# Substitutions in a nanobody against holo-[acyl-carrier-protein] synthase

The target was holo-[acyl-carrier-protein] synthase, the enzyme that transfers phosphopantetheine from coenzyme A to acyl carrier protein.

Target sequence: MKVIGIGIDVVEVDRIKSSVEEFSERFLNRVFTKSEQEYCHKQKMPELHLAARFAAKEAVAKAFGTGIGTELGWLDMEILRKESGEPEVQLRGDAKEYARQRRVKQIMVSLTHAKQYAAANAVILGT

Starting nanobody: QVQLVESGGGLVQAGGSLRLSCAASRRVSSLYSMAWFRQAPGKEREFVAKIVLSGNRTTYGDSVKGRFTISRDNAEYLVYLQMDSLKPEDTAVYYCAASDRDSLSNAEFIYKYWGQGTQVTVSS

Predicted structure:
Amino acid sequence: MKVIGIGIDVVEVDRIKSSVEEFSERFLNRVFTKSEQEYCHKQKMPELHLAARFAAKEAVAKAFGTGIGTELGWLDMEILRKESGEPEVQLRGDAKEYARQRRVKQIMVSLTHAKQYAAANAVILGT
Amino acid sequence: QVQLVESGGGLVQAGGSLRLSCAASRRVSSLYSMAWFRQAPGKEREFVAKIVLSGNRTTYGDSVKGRFTISRDNAEYLVYLQMDSLKPEDTAVYYCAASDRDSLSNAEFIYKYWGQGTQVTVSS
Repeated sequence: MKVIGIGIDVVEVDRIKSSVEEFSERFLNRVFTKSEQEYCHKQKMPELHLAARFAAKEAVAKAFGTGIGTELGWLDMEILRKESGEPEVQLRGDAKEYARQRRVKQIMVSLTHAKQYAAANAVILGT
Repeated sequence: QVQLVESGGGLVQAGGSLRLSCAASRRVSSLYSMAWFRQAPGKEREFVAKIVLSGNRTTYGDSVKGRFTISRDNAEYLVYLQMDSLKPEDTAVYYCAASDRDSLSNAEFIYKYWGQGTQVTVSS
């Protein structure tokens, strides 16, 4: 098992808040799955959780070394929580096949936020 | 705190060429990327072209690939969109946009700074 790639991203929470205000459902539905939106909406400060997931998806794309688009779309990545509370990335659709072709075995992510920023990193492991 | 001003729009016949310019209020090298978007009446804003300023890497929307070229001036305040082989479906308001963050996406919501737009009309 070896590291195929690593990615990191940091985003201003206010950027995410402004995107929701300016683009509304266009932004939310293009970036987040319905499950992600439902989870974040239930939280005390939804914008923090949205920002963290935004950063996580950017970090995963950077770890793959590809753009967010055809092979790895915003909605092809879903940030879930394990029973332990740890974040997990689930790939869907074409991204799942793309990861198999790249011999990816595991994608690890970590997320954090403070008042003004959310950040995430991703490590891709494979053979 | 970056102001962007587009120019060079106008009326042109199909098959013709037009060059748009975007002037930034400060050096474009202090930004991460600059892009062109367009919006036809009743449609959503569409990505046209992007240049990542470190190394001048370019990306194009499928509908303009091979016909449009994004570039920047060596004076570091101007970005251009050269539009060749224009078609009536290229008729739109063209917007210059800029981002100060590292992102691999071409989506409009990653761009923080926007110009007012310049009209391009391609007649048959």

The site combined a strand (Asp9 to Val11), a loop (Gly67 and Ile68) and helical surfaces bearing charged residues (Arg15, Arg26, Arg30, Glu58, Lys62) and aromatic ones (Phe23, Phe27, Phe54, Trp74). The nanobody met it through CDR3, where every substitution lay. Numbering is sequential along each chain rather than by an antibody scheme.

All structures and effects on binding described here were predicted by computer, not measured at the bench. Each mutant was compared with its parent, the best design up to that point.

## 1. p.Lys112Trp

With p.Lys112Trp, predicted binding was unchanged. The lysine had only grazed target Glu12, whereas the indole lay against target Arg15. Nanobody Arg101 and Ile110 lost their contacts with that arginine, so the gain may have been offset. The parent was kept.

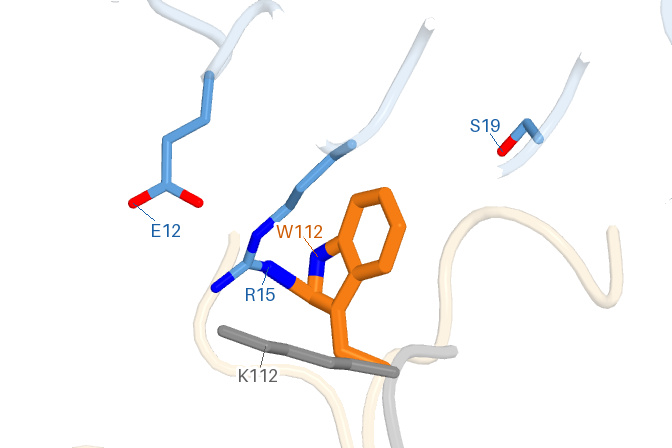
The p.Lys112Trp site, with the old side chain in gray, the new one in orange and target Glu12, Arg15 and Ser19 in blue. Dashes in these pictures mark polar contacts in a single prediction; the discussion ignores those that don't recur across predictions.

## 2. p.Asp102Glu + p.Phe109Ile

The pair p.Asp102Glu + p.Phe109Ile was predicted to be harmful and was dropped. In the parent, Asp102 formed a salt bridge with target Lys62, and Phe109 nestled among target Phe23, Phe27, Val31, Phe54 and Trp74. The mutant could not be placed reliably, and this comparison could not separate the two substitutions.

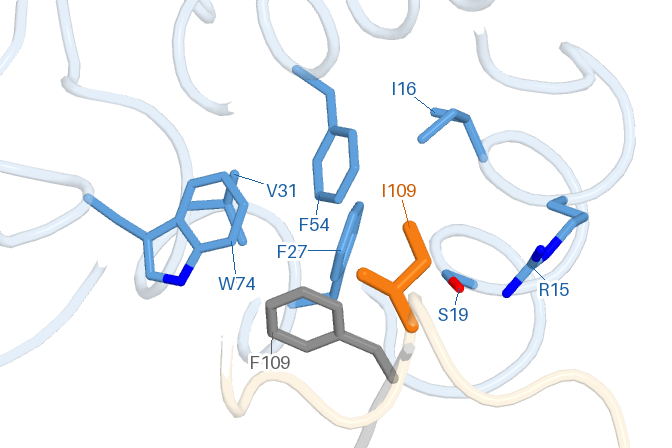
The p.Phe109Ile site, with target residues including Phe27, Val31, Phe54 and Trp74.

## 3. p.Ser103Asn

Predicted binding was reduced by p.Ser103Asn, so serine stayed. It had hydrogen-bonded to target Glu58. Asparagine can also donate a hydrogen bond but may have been too bulky here, although the modelled complex was too uncertain to tell.

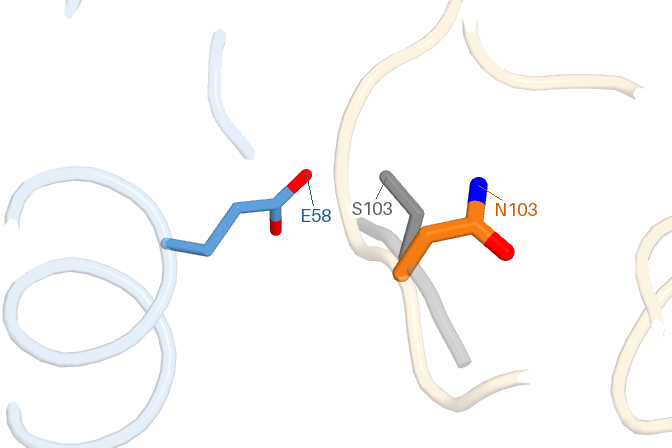
The p.Ser103Asn site beside target Glu58.

## 4. p.Ser99Asp

The substitution p.Ser99Asp improved predicted binding and gave a new parent. Serine had made no consistent contact, while aspartate formed a salt bridge with target Arg15. The backbone of nanobody Leu104 also gained hydrogen bonds to target Glu58 and Ile68, suggesting that the new charge pair helped seat the loop.

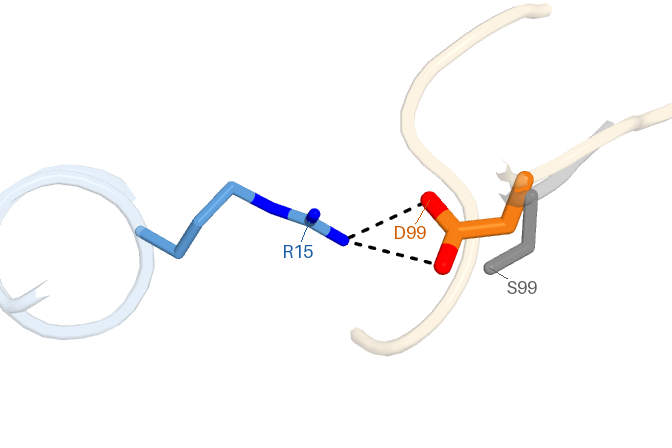
The p.Ser99Asp site beside target Arg15.

## 5. p.Arg101Tyr

Predicted binding was unchanged by p.Arg101Tyr, and the parent stood. Arginine had formed salt bridges with target Asp9 and Glu58 and a hydrogen bond to the Val10 backbone, but sat near the like-charged Arg15. Tyrosine hydrogen-bonded to Asp9 and rested against target Val11, Arg15 and Phe54. Packing and relief of repulsion apparently made up for the lost ion pairs.

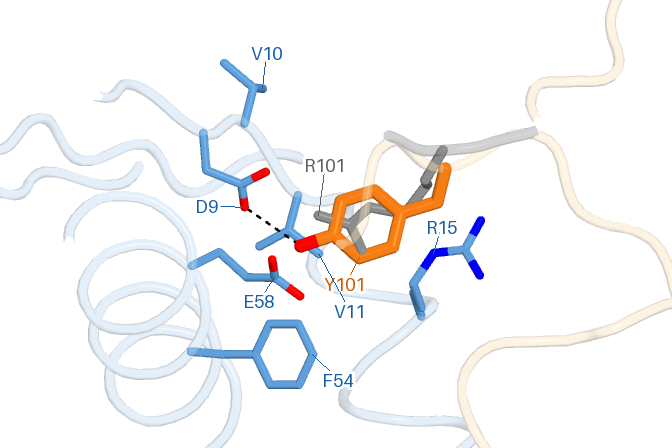
The p.Arg101Tyr site, with target Asp9, Val10, Val11, Arg15, Phe54 and Glu58.

## 6. p.Asp102Tyr + p.Phe109Lys

Together, p.Asp102Tyr + p.Phe109Lys sharply reduced predicted binding and were discarded. They removed the carboxylate facing target Lys62 and put a charge in place of the ring in the target's aromatic pocket. Burying lysine would be costly, but no dependable binding mode emerged and neither substitution was tested alone.

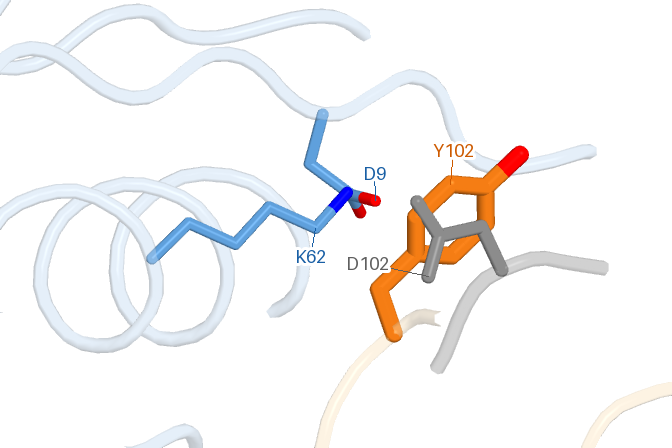
The p.Asp102Tyr site, with target Asp9 and Lys62.

## 7. p.Leu104Ala

The substitution p.Leu104Ala was predicted to be helpful and was carried forward. Leucine had touched target Ala61, Lys62 and Gly67. Alanine lay against Gly67 and Ile68 and kept the backbone hydrogen bonds to Glu58 and Ile68. A methyl group may have fitted this loop more comfortably, even though a salt bridge between nanobody framework Glu44 and target Arg30 was lost.

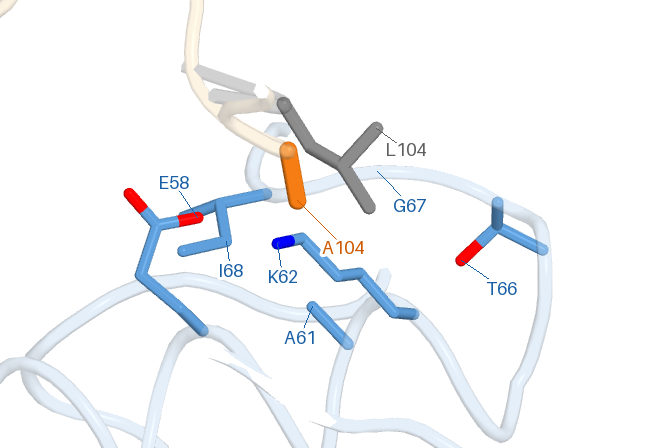
The p.Leu104Ala site, with target residues including Glu58, Ala61, Lys62, Gly67 and Ile68.

## 8. p.Asp99Ser + p.Ala104Gly

Predicted binding was greatly reduced by p.Asp99Ser + p.Ala104Gly, so the parent remained. Returning to serine removed the salt bridge to target Arg15. Glycine kept the backbone hydrogen bonds but lost the packing against target Gly67 and Ile68, and may have loosened CDR3. The reversion undid an earlier gain, but glycine's share could not be isolated.

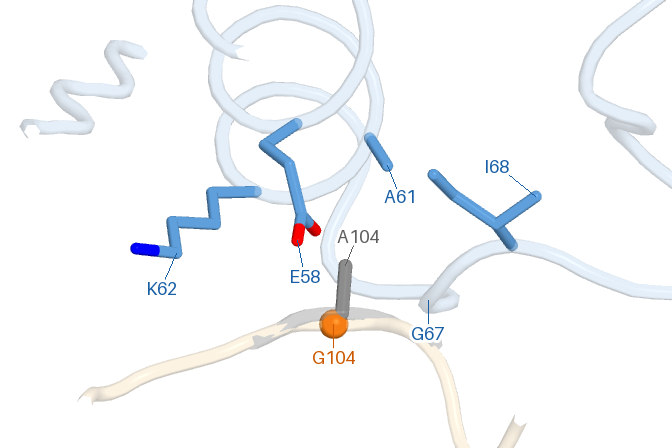
The p.Ala104Gly site, with target Glu58, Ala61, Lys62, Gly67 and Ile68.

## 9. p.Arg101Tyr

On the Ala104 parent, p.Arg101Tyr was predicted to be harmless. Tyrosine now hydrogen-bonded to both target Asp9 and Glu58, replacing arginine's salt bridges, and again lay against Val11, Arg15 and Phe54. Meanwhile nanobody Glu108 lost touch with target Phe23. The exchange seemed even, and arginine stayed.

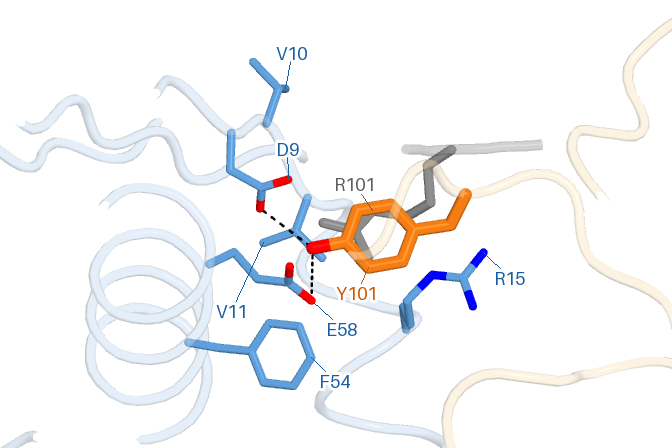
The p.Arg101Tyr site, with target residues including Asp9, Val11, Phe54 and Glu58.

## 10. p.Asp102Glu

Alone, p.Asp102Glu left predicted binding unchanged and was not adopted. Glutamate kept the backbone hydrogen bond to target Lys62 but leaned on that residue instead of forming a salt bridge. This tolerance pointed to p.Phe109Ile as the likelier cause of harm in mutant 2, although the parents differed.

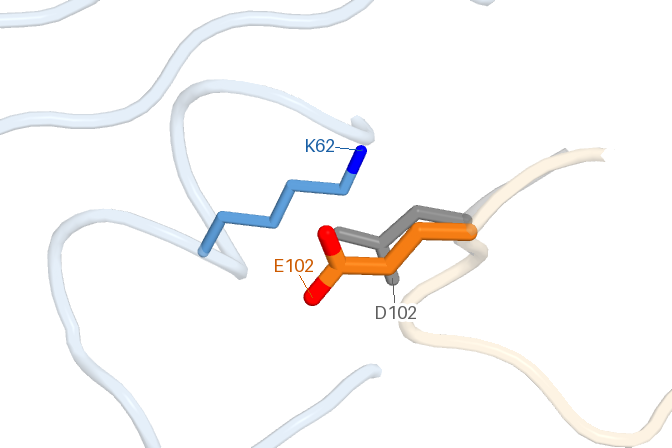
The p.Asp102Glu site beside target Lys62.

## 11. p.Asp102Asn

The substitution p.Asp102Asn was also predicted to be harmless, and the parent was retained. The neutral amide gave up the salt bridge to target Lys62, while the backbone hydrogen bond survived. The main chain therefore seemed to matter more here than the charge.

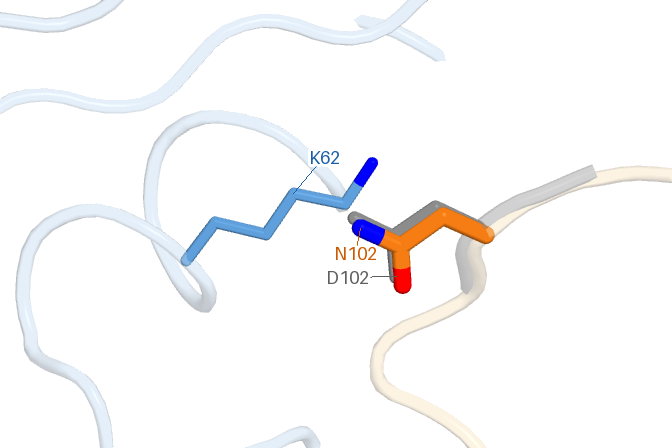
The p.Asp102Asn site beside target Lys62.

## 12. p.Ala107Asp

Predicted binding was improved by p.Ala107Asp, which entered the parent. Alanine had scarcely reached target Arg30. Aspartate formed a salt bridge with it and accepted a hydrogen bond from target Trp74, so a single carboxylate appeared to satisfy both donors at the rim of the aromatic pocket.

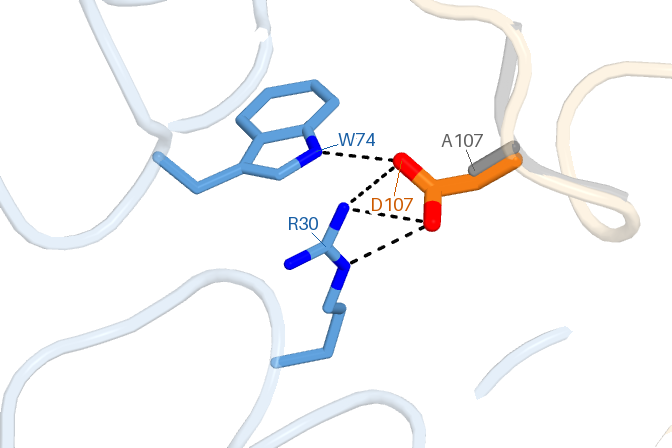
The p.Ala107Asp site, with target Arg30 and Trp74.

## 13. p.Ile110Asp

The substitution p.Ile110Asp was predicted to be very harmful and was rejected. The backbone hydrogen bond to target Arg15 persisted, but the new carboxylate sat near target Glu58. Nanobody Ser103 lost its hydrogen bond to Glu58, and nanobody Asp100 its salt bridge to Arg15. Repulsion probably disturbed this polar network.

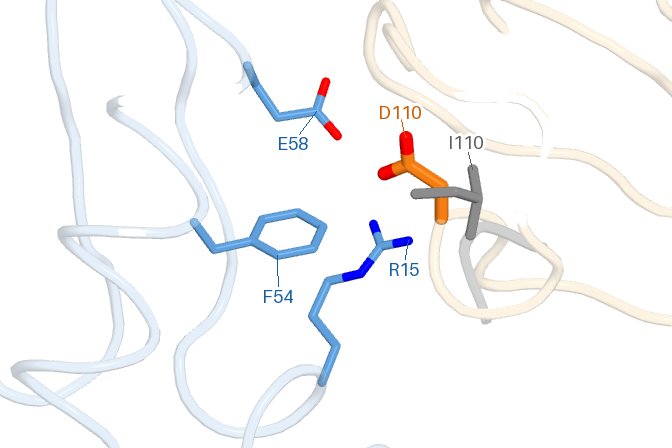
The p.Ile110Asp site, with target Arg15, Phe54 and Glu58.

## 14. p.Arg101Tyr + p.Glu108Asp

Combining p.Arg101Tyr + p.Glu108Asp improved predicted binding, and both were carried forward. Tyrosine again traded salt bridges for hydrogen bonds to target Asp9 and Glu58, with broader packing. The shorter Asp108 kept the salt bridge to target Arg26 but no longer touched Phe23. Tyrosine had been neutral on earlier parents and Asp108 was never tried alone, so the gain could have come from either or both.

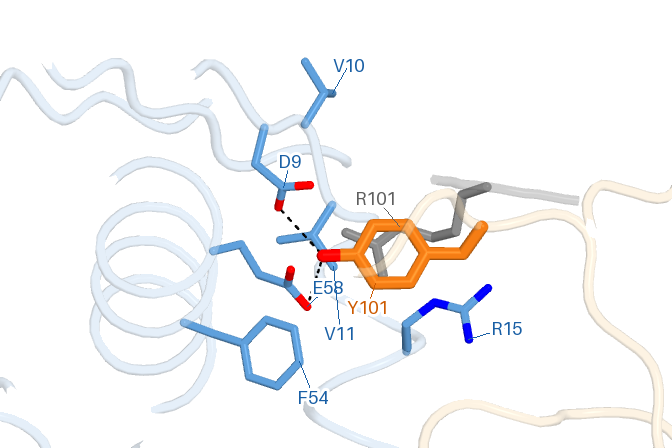
The p.Arg101Tyr site, with target residues including Asp9, Arg15, Phe54 and Glu58.

## 15. p.Phe109Tyr

With p.Phe109Tyr, predicted binding was strongly reduced, and phenylalanine stayed. The ring still met target Phe23, Phe27, Arg30, Val31 and Phe54, but a hydrogen bond replaced its packing against Trp74. That bond probably failed to repay the cost of burying a hydroxyl in a snug, largely nonpolar pocket.

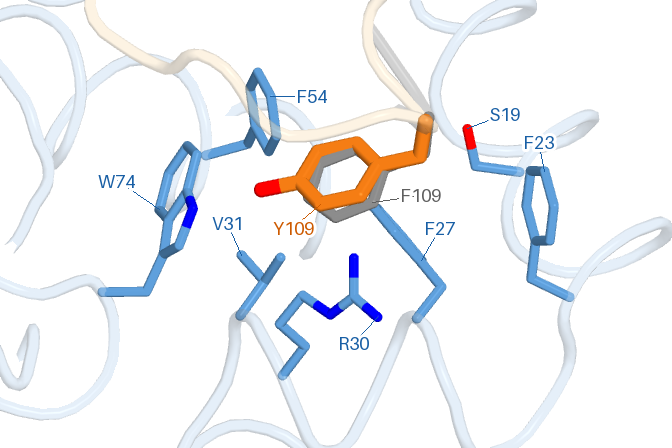
The p.Phe109Tyr site, with target residues including Phe23, Phe27, Val31, Phe54 and Trp74.

## 16. p.Tyr101Gly

The substitution p.Tyr101Gly was predicted to be harmful and was not kept. Tyrosine's hydrogen bonds to target Asp9 and Glu58 vanished along with its packing, and glycine made no lasting contact. Since arginine and tyrosine had both served, the position seemed to need a large side chain able to donate hydrogen bonds.

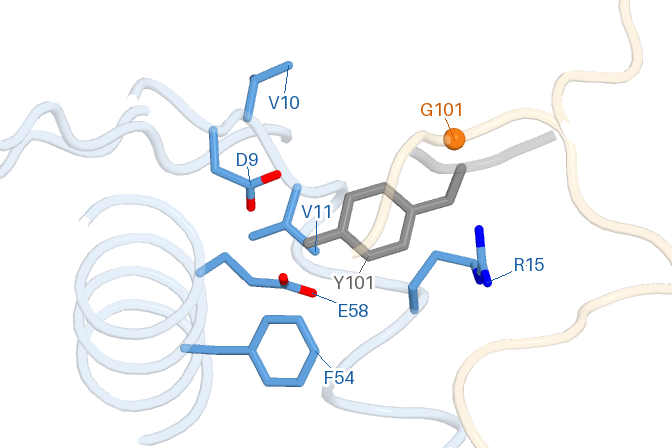
The p.Tyr101Gly site, with target Asp9, Val10, Val11, Arg15, Phe54 and Glu58.

## What the predictions favored

The best design was mutant 14, carrying p.Ser99Asp + p.Arg101Tyr + p.Leu104Ala + p.Ala107Asp + p.Glu108Asp. Its interface was modelled with confidence, and its predicted binding was much improved over the start.

Final nanobody: QVQLVESGGGLVQAGGSLRLSCAASRRVSSLYSMAWFRQAPGKEREFVAKIVLSGNRTTYGDSVKGRFTISRDNAEYLVYLQMDSLKPEDTAVYYCAADDYDSASNDDFIYKYWGQGTQVTVSS

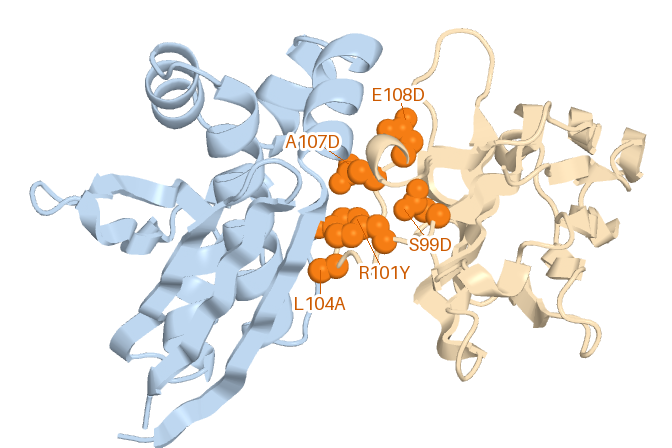
The final complex, with the target in pale blue, the nanobody in pale orange and the side chains that differ from the start as orange spheres.

The predictions favored nanobody Phe109 in the target's aromatic pocket, with carboxylates facing the surrounding arginines: Asp99 and Asp100 at target Arg15, Asp107 at Arg30, and Asp108 at Arg26. Near target Asp9 and Glu58 they favored hydrogen-bond donors, a large tyrosine or arginine at nanobody position 101 and a small serine at 103. Alanine suited position 104, whose backbone bonded to target Glu58 and Ile68. Positions 102 and 112 tolerated the single substitutions tried.

The changes to avoid, by these predictions, were replacing Phe109 even with tyrosine, enlarging Ser103 to asparagine, stripping the side chain from position 101, and placing an acid at 110. Added negative charge was favored where it met a target arginine and disfavored where it approached target Glu58.